# Minibinder variants against the lichenan-specific phosphotransferase enzyme IIB component

The target was the lichenan-specific phosphotransferase enzyme IIB component from Bacillota.

Target sequence: MNIMLVCNAGMSTGMLAKKMEKVSEGKCKVKAYGIAEYMDHLENINIILVGPQIRFEYEDIKNTAVNIPVLNIDPMKYGSMDAESILKTVYDELGGGNDE

Starting binder sequence: SEEEKTERFMIVSIFAFLFADERLRREGIQVNREVADAFDRAHRRAFVEVMAEGASDEALKRAYNVLYDVVVDKGREVARRRRAAQ

Folding the sequences together gives this model.
Amino acid sequence: MNIMLVCNAGMSTGMLAKKMEKVSEGKCKVKAYGIAEYMDHLENINIILVGPQIRFEYEDIKNTAVNIPVLNIDPMKYGSMDAESILKTVYDELGGGNDE
Amino acid sequence: SEEEKTERFMIVSIFAFLFADERLRREGIQVNREVADAFDRAHRRAFVEVMAEGASDEALKRAYNVLYDVVVDKGREVARRRRAAQ
């Protein structure tokens, strides 16, 4: 499963992406992109997660990423880097993963 | 550890943004891309500074204040320019 994080934070967002990959035990690939660059990386993306700092871009992202589910990340889960809870939200949105 | 220091900074950074955003919303101001970009630049610089100081409580408090102020100040600036353009 290919997950895209769209946000404005640099190193900290990349750490969340790596945590999510680790918690997924190799079932997910997670890449973080900024709002100016994510459009070039939409190929084979199953879901887009929008960082709380740019949630005002949600509608534009949804309109740009046609047919890809888009979710806003809960600010508390994002700030605490709660990769397990964020992944659970992803699995619930997509109808569950293999390890429900 | 470096992971714990990063998580402490992330919490501080996110809450600085959220509280500044709430302040701006009470003033009728909505954060836009220009404000988010200004926050991102300050966030990157603040991270380097906080980690260089070992993520001490003082470094985290200073980072909170800087990040909060960046969002509020830029949001107000954007709002003033919009009013002036009407």

All structures and binding changes described here were predicted by computation rather than measured.

## 1. M10L and I14N

Relative to the starting design, M10L and I14N made a far better predicted binder. Both sat in the binder's first helix. Leu10 kept methionine's contacts with target Ser12 and Met81 and added Met11 and Met15. Ile14 had rested against target Gln53, Tyr78 and Gly79; Asn14 left Gln53 but hydrogen-bonded to Ser12 and the backbone of Tyr78 and Gly79.

Elsewhere, binder Phe15 reached target Ser80, and binder Arg33 formed a salt bridge with target Glu57. Fuller hydrophobic packing and newly paired polar groups may both have helped, though neither mutation was tested alone. This variant became the working design.

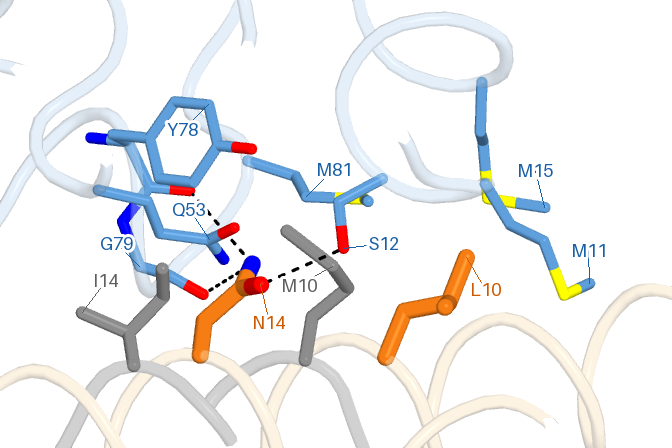
M10L and I14N, with old side chains in gray and new ones in orange, among blue target residues including Ser12, Met15, Tyr78 and Gly79. Each close-up shows one of several predicted models, with close polar atoms joined by dashes; a bond that most other predictions lack is treated as absent in the text.

## 2. F17S and R33F

Note on F17S with R33F: predicted binding went down sharply. In helix 1, Ser17 replaced aromatic packing on target Gln53 with a hydrogen bond. In helix 2, Phe33 lay against target Ile35, Phe56 and Glu57 but could not keep arginine's salt bridge to Glu57. Binder Asp37 also lost a hydrogen bond to target Asn8. Either mutation could have been responsible, and neither was kept.

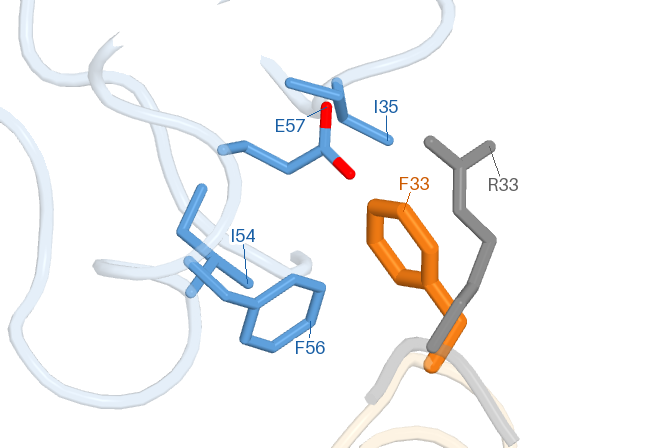
R33F beside target Ile35, Phe56 and Glu57.

## 3. F47L

F47L could be called neutral for predicted binding. Phe47, in the binder's second helix, had leaned on target Met11, which the smaller leucine only grazed. The salt bridge from binder Asp21 to target Arg55 also disappeared, suggesting that neither contact contributed much. The working design kept Phe47.

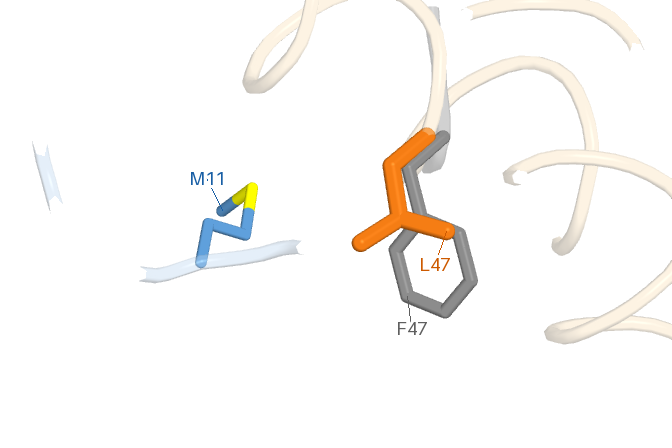
F47L next to target Met11.

## 4. E7Q

When E7Q was introduced, the modelled complex was about as tight as before. In helix 1, Gln7 stayed against target Met15 and turned glutamate's salt bridge with target Lys19 into a hydrogen bond. A neutral polar partner of similar length apparently served that lysine about equally well. Glu7 was retained.

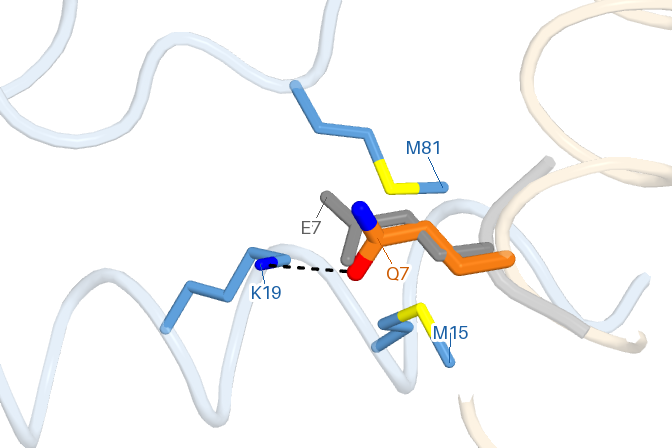
E7Q with target Met15, Lys19 and Met81.

## 5. F15T and D37H

Should the binder carry F15T and D37H, its affinity was predicted to fall steeply. Phe15 in helix 1 had covered target Met76, Gly79 and Ser80, whereas the short threonine made no lasting contact. In helix 2, His37 lost aspartate's hydrogen bond to target Asn8. Binder Asn14 also lost its bond to the target's Gly79 backbone, and binder Leu18 came away from target Pro75. The ring may have helped seat its neighbours, but the two mutations' effects could not be separated. Both were dropped.

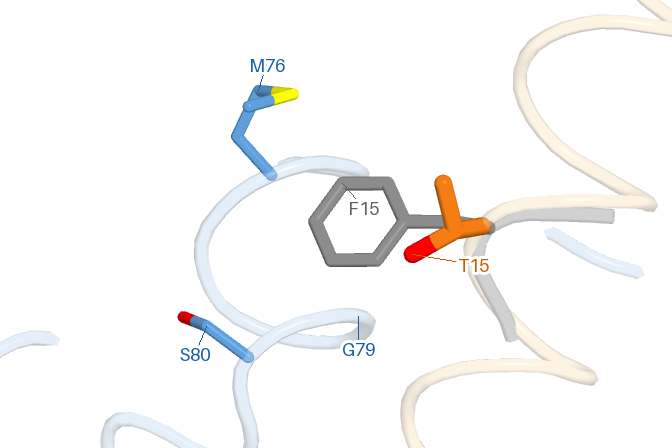
F15T with target Met76, Gly79 and Ser80.

## 6. T6M

Relative to the working design, T6M gave a roughly equivalent predicted binder. Threonine and methionine both rested on target Met15 from early in helix 1, so the longer side chain found no new partner. The bridge between binder Asp21 and target Arg55 again vanished at no evident cost. Thr6 stayed.

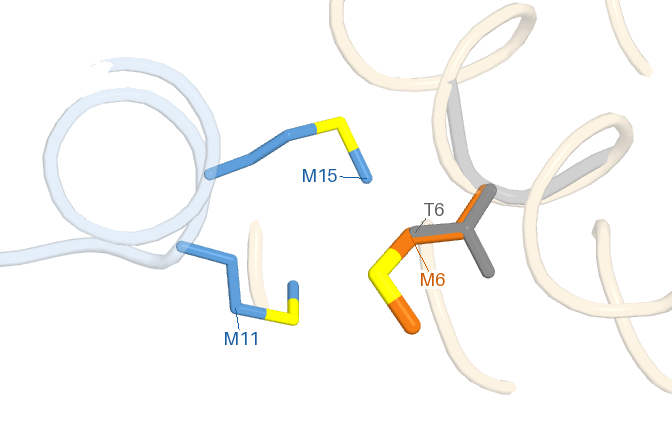
T6M near target Met11 and Met15.

## 7. N14Q

Note on N14Q: computed binding went down. Like asparagine, binder Gln14 hydrogen-bonded to target Ser12 and the backbone of Tyr78 and Gly79, and it also packed against Ser12. The contacts therefore did not explain the decline. Possibly the extra methylene made the same bonds harder to form without strain. The working design kept Asn14.

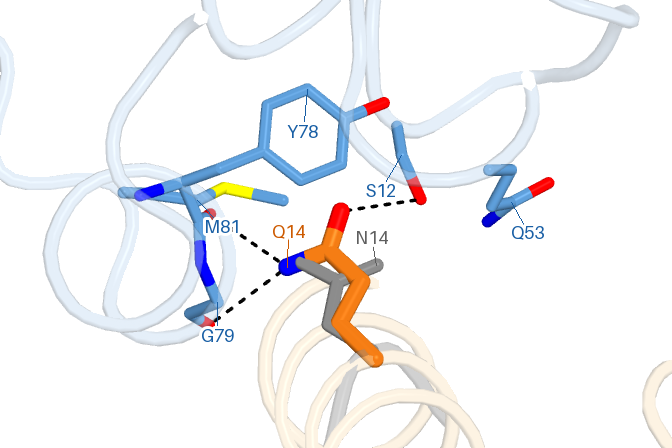
N14Q among target Ser12, Tyr78 and Gly79.

## 8. N32D

N32D counted as neutral for modelled binding. This residue lay in the loop between the binder's first two helices and only brushed target Phe56, whether as amide or acid. The added negative charge found no partner on the target, which fitted the outcome. The variant was not adopted.

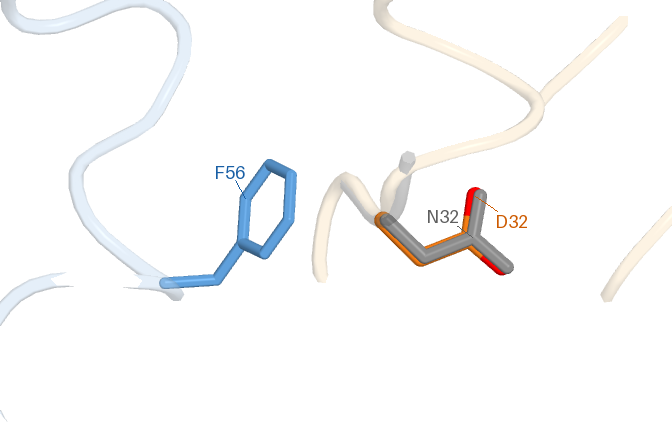
N32D beside target Phe56.

## 9. N32D and R33K

When N32D and R33K were introduced together, the predicted complex was tighter. Binder Asp32 still only skimmed target Phe56. Lys33, in helix 2, stayed on Phe56 and gave up arginine's salt bridge to target Glu57, instead hydrogen-bonding to target Asn8 and lying against Ile35. Binder Leu18 also reached target Pro52.

Since N32D alone had been neutral, R33K probably supplied the gain, perhaps because its slimmer side chain fitted better near Asn8 and Ile35. Both mutations entered the working design.

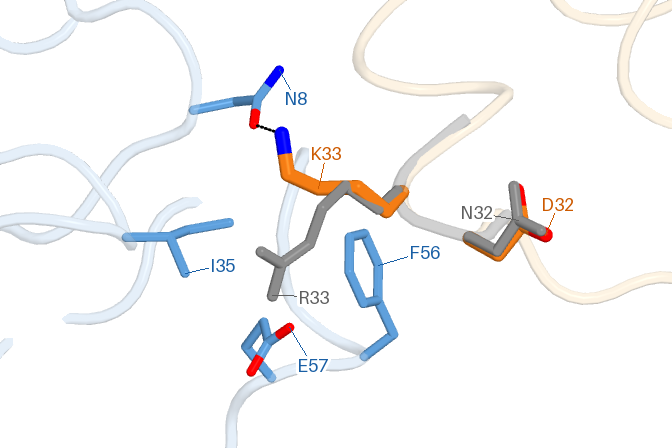
N32D and R33K with target Asn8, Ile35, Phe56 and Glu57.

## 10. L18I

With L18I, the binder's affinity was expected to rise. In helix 1, Leu18 had touched target Pro52 and Pro75, while Ile18 touched only Pro75, so the contacts offered no clear reason for the improvement. Branching closer to the backbone may have matched the proline ring better while keeping the position hydrophobic. The mutation was carried forward.

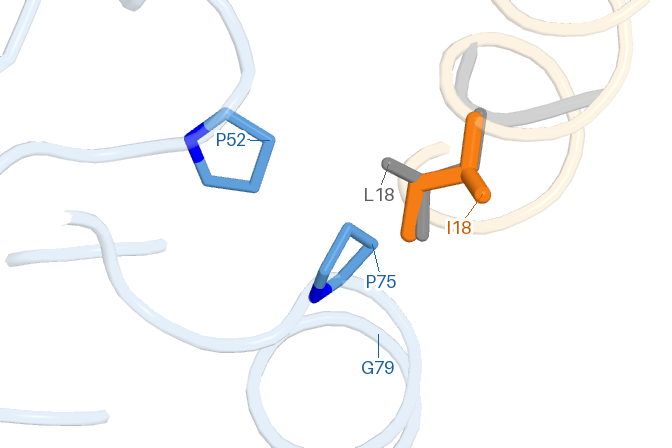
L18I near target Pro52, Pro75 and Gly79.

## 11. E7V and L10M

Relative to the working design, E7V and L10M made a far poorer predicted binder. Binder Val7 lost the salt bridge to target Lys19 and scarcely reached Met15 or Met81. Binder Met10 held target Met11 and Ser12 but lacked leucine's contacts with Met15 and Met81. Although binder Ile11 picked up Met81, thinner coverage of these methionines and the loss of a partner for Lys19 plausibly outweighed that. Neither mutation was kept.

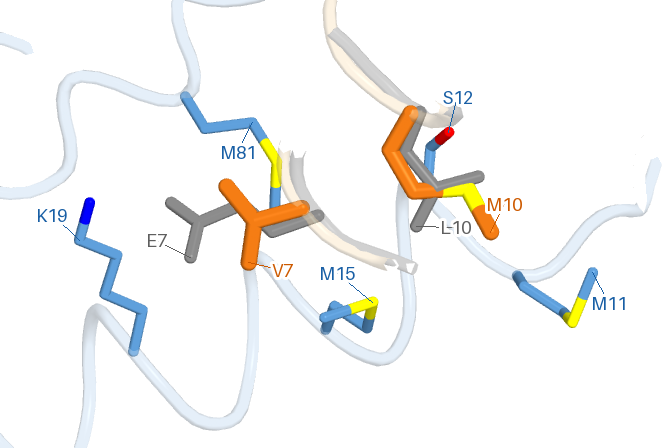
E7V and L10M with target Met11, Met15, Lys19 and Met81.

## 12. I18M and D40W

Note on I18M with D40W: modelled binding dropped a long way. Binder Met18 kept target Pro75 and added Met76. In helix 2, Asp40 had sat against target Ala9, and Trp40 covered both Asn8 and Ala9. Binder Lys33 and Asp37 lost their hydrogen bonds to Asn8, and Lys33 also left target Ile35. The bulky indole may have crowded this polar site, though a cost from Met18 could not be excluded. The pair was discarded.

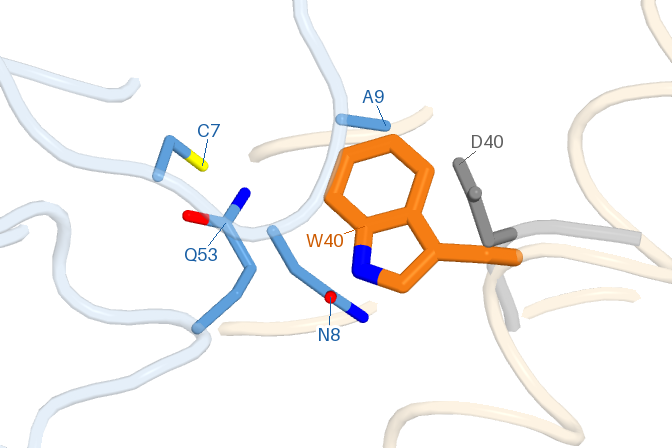
D40W beside target Cys7, Asn8, Ala9 and Gln53.

## 13. V12A and R25S

V12A with R25S amounted to a neutral change in predicted binding. Both lay in helix 1, where neither valine nor alanine at position 12 consistently met the target. Arg25 had placed its positive charge near target Arg55, and serine removed that pairing without adding a contact. Any repulsion there seemed to matter little. The working design was unchanged.

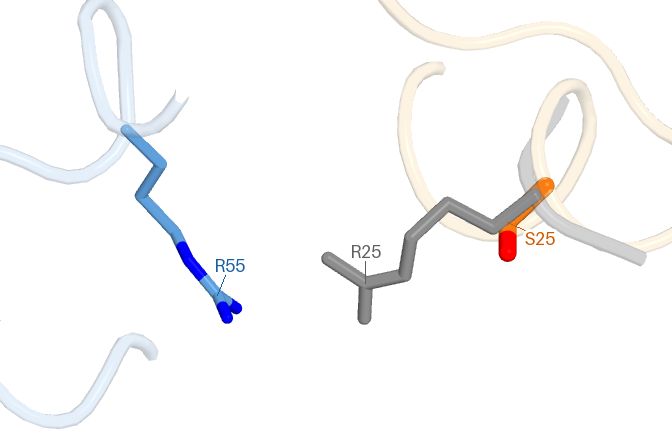
R25S near target Arg55.

## 14. F17T and D40W

When F17T and D40W were introduced, the computed complex was much weaker. Binder Thr17 traded ring packing on target Gln53 for a hydrogen bond, as serine had. Binder Trp40 lay on target Asn8 and Gly10 rather than Ala9. Binder Lys33 again lost target Asn8 and Ile35, and binder Thr6 left target Met15. The repeated disturbance at Asn8 was consistent with crowding by tryptophan, but removing Phe17 could also have hurt. Neither mutation was retained.

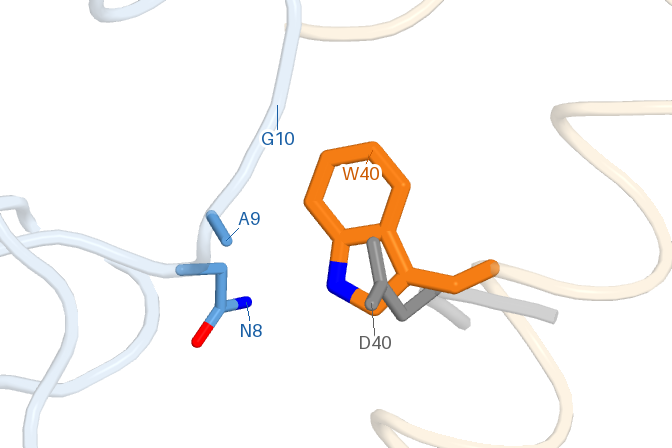
D40W with target Asn8, Ala9 and Gly10.

## 15. F15R and F17V

Should the binder carry F15R and F17V, its affinity was expected to fall greatly. The two phenylalanines had engaged different parts of the target: Met76, Gly79 and Ser80 for Phe15, and Gln53 for Phe17. The variant could not be placed reliably on the target, leaving its contacts unknown. Exchanging the rings for a charged chain and a small branched one presumably removed much of helix 1's packing. The variant was set aside.

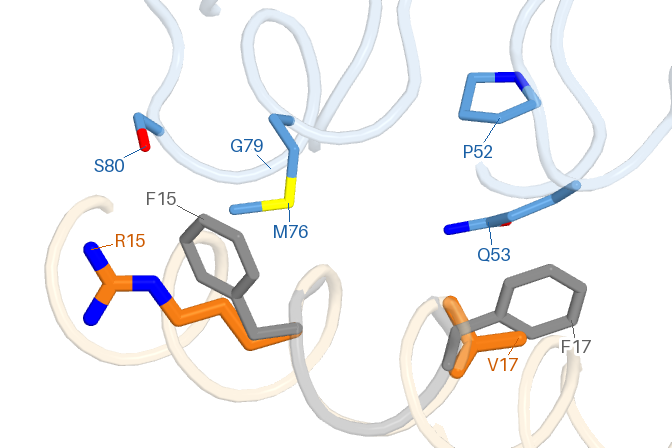
F15R and F17V with target Gln53, Met76, Gly79 and Ser80.

## 16. E7R and F15Y

Compared with the working design, E7R and F15Y produced a much poorer binder in the prediction. Binder Arg7 still touched target Met15, but put a positive charge beside Lys19 where a salt bridge had been. Binder Tyr15 preserved phenylalanine's contacts and added a hydrogen bond to the backbone of target Ser80, while binder Lys33 left target Ile35. Charge repulsion was a plausible cause, as was the cost of accommodating the hydroxyl. Glu7 and Phe15 remained.

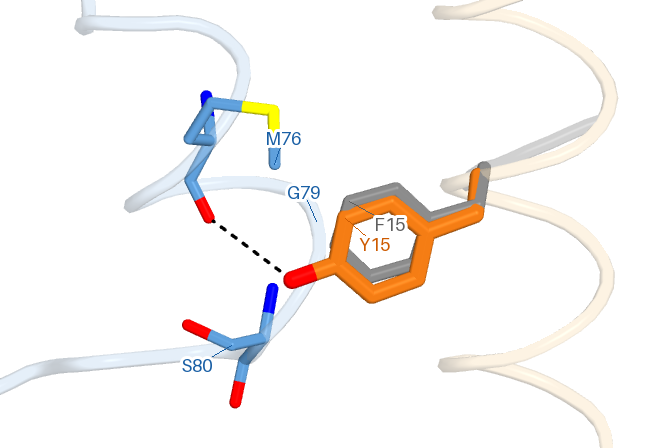
F15Y against target Met76, Gly79 and Ser80.

## 17. F15H and V31F

Note on F15H with V31F: predicted binding fell heavily. The smaller, more polar His15 of the binder kept target Gly79 but lost Met76 and Ser80. In the loop, Phe31 extended valine's contact with target Phe56 to Gln53 and Arg55. Binder Phe19 reached target Met76, but binder Lys33 and Asp37 lost their bonds to target Asn8, and Lys33 its contact with Ile35. The added packing apparently could not offset these losses, and both mutations were dropped.

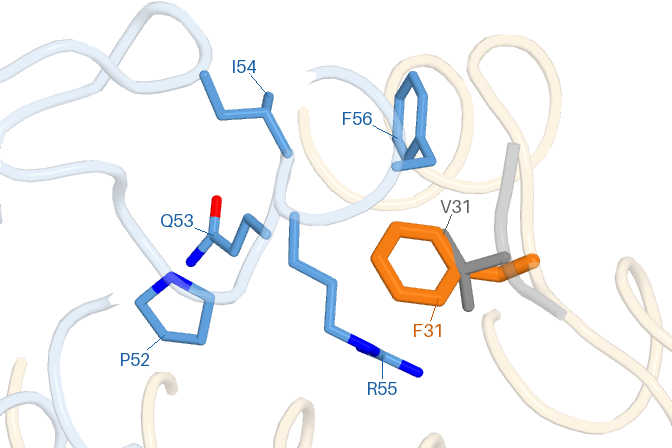
V31F beside target Gln53, Arg55 and Phe56.

## 18. E3I and D32I

E3I with D32I could be called neutral for computed binding. Binder position 3, in helix 1, remained at the fringe of target Met15, and loop position 32 at the fringe of target Phe56. Both seemed too peripheral to profit from a hydrophobic side chain. Binder Val31 and Lys33 lost their respective packing on target Phe56 and Ile35 without apparent penalty. The working design stood.

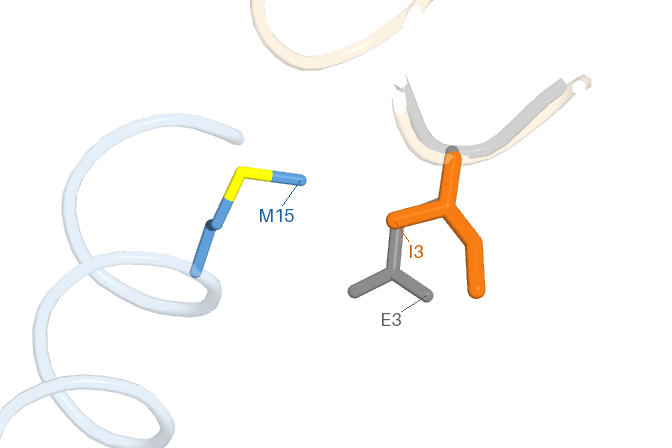
E3I near target Met15.

## 19. N14V and I18E

When N14V and I18E were introduced, the modelled complex was far weaker. No trustworthy binding arrangement emerged, so only the former contacts offered clues. Valine's side chain could not reproduce the hydrogen bonds from binder Asn14 to target Ser12, Tyr78 and Gly79, and glutamate brought a charge where binder Ile18 had met the nonpolar ring of target Pro75. Either might have been enough, and neither was kept.

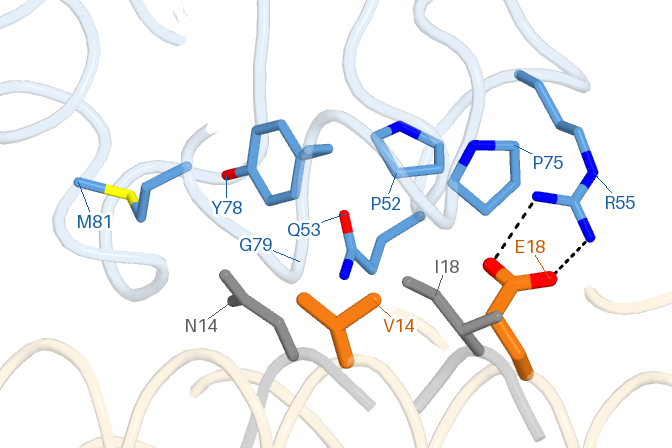
N14V and I18E with target residues including Gln53, Pro75, Tyr78 and Gly79.

## The final design

The best design overall was variant 10, which carried M10L, I14N, L18I, N32D and R33K. It was predicted to bind far better than the start, and its interface was modelled with confidence.

Final binder sequence: SEEEKTERFLIVSNFAFIFADERLRREGIQVDKEVADAFDRAHRRAFVEVMAEGASDEALKRAYNVLYDVVVDKGREVARRRRAAQ

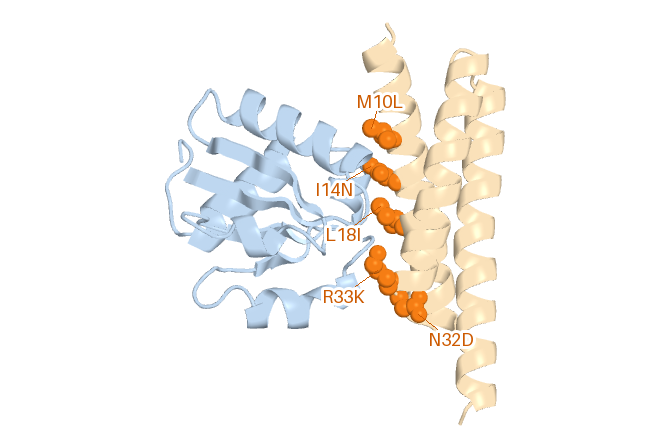
The whole final complex, with the target in pale blue, the binder in pale orange and the side chains that differ from the start as orange spheres.

## What this target wants from a binder

The predictions favored a first helix with a short polar amide set among hydrophobic side chains. Binder Asn14 bonded to target Ser12 and the backbone of Tyr78 and Gly79, and even glutamine did worse. Around it, binder Leu10 met target Met11, Met15 and Met81, and isoleucine outperformed leucine at position 18, against target Pro75. Binder Phe15 covered target Met76, Gly79 and Ser80, and binder Phe17 lay on target Gln53. Every variant replacing either ring fared far worse, though each carried a second mutation.

In helix 2, the predictions favored Lys33 and Asp37 as hydrogen-bond partners for target Asn8, with the compact Asp40 nearby. Binder position 7 accepted glutamate or glutamine opposite target Lys19. The substitutions tried at binder positions 3, 6, 12, 25, 32 and 47 made little difference.

On the less certain evidence of paired mutations, the predictions argued against valine or arginine at binder position 7, methionine at 10, a nonpolar residue at 14, small or polar replacements at 15 and 17, a negative charge at 18, and bulky aromatics at 31, 33 or 40.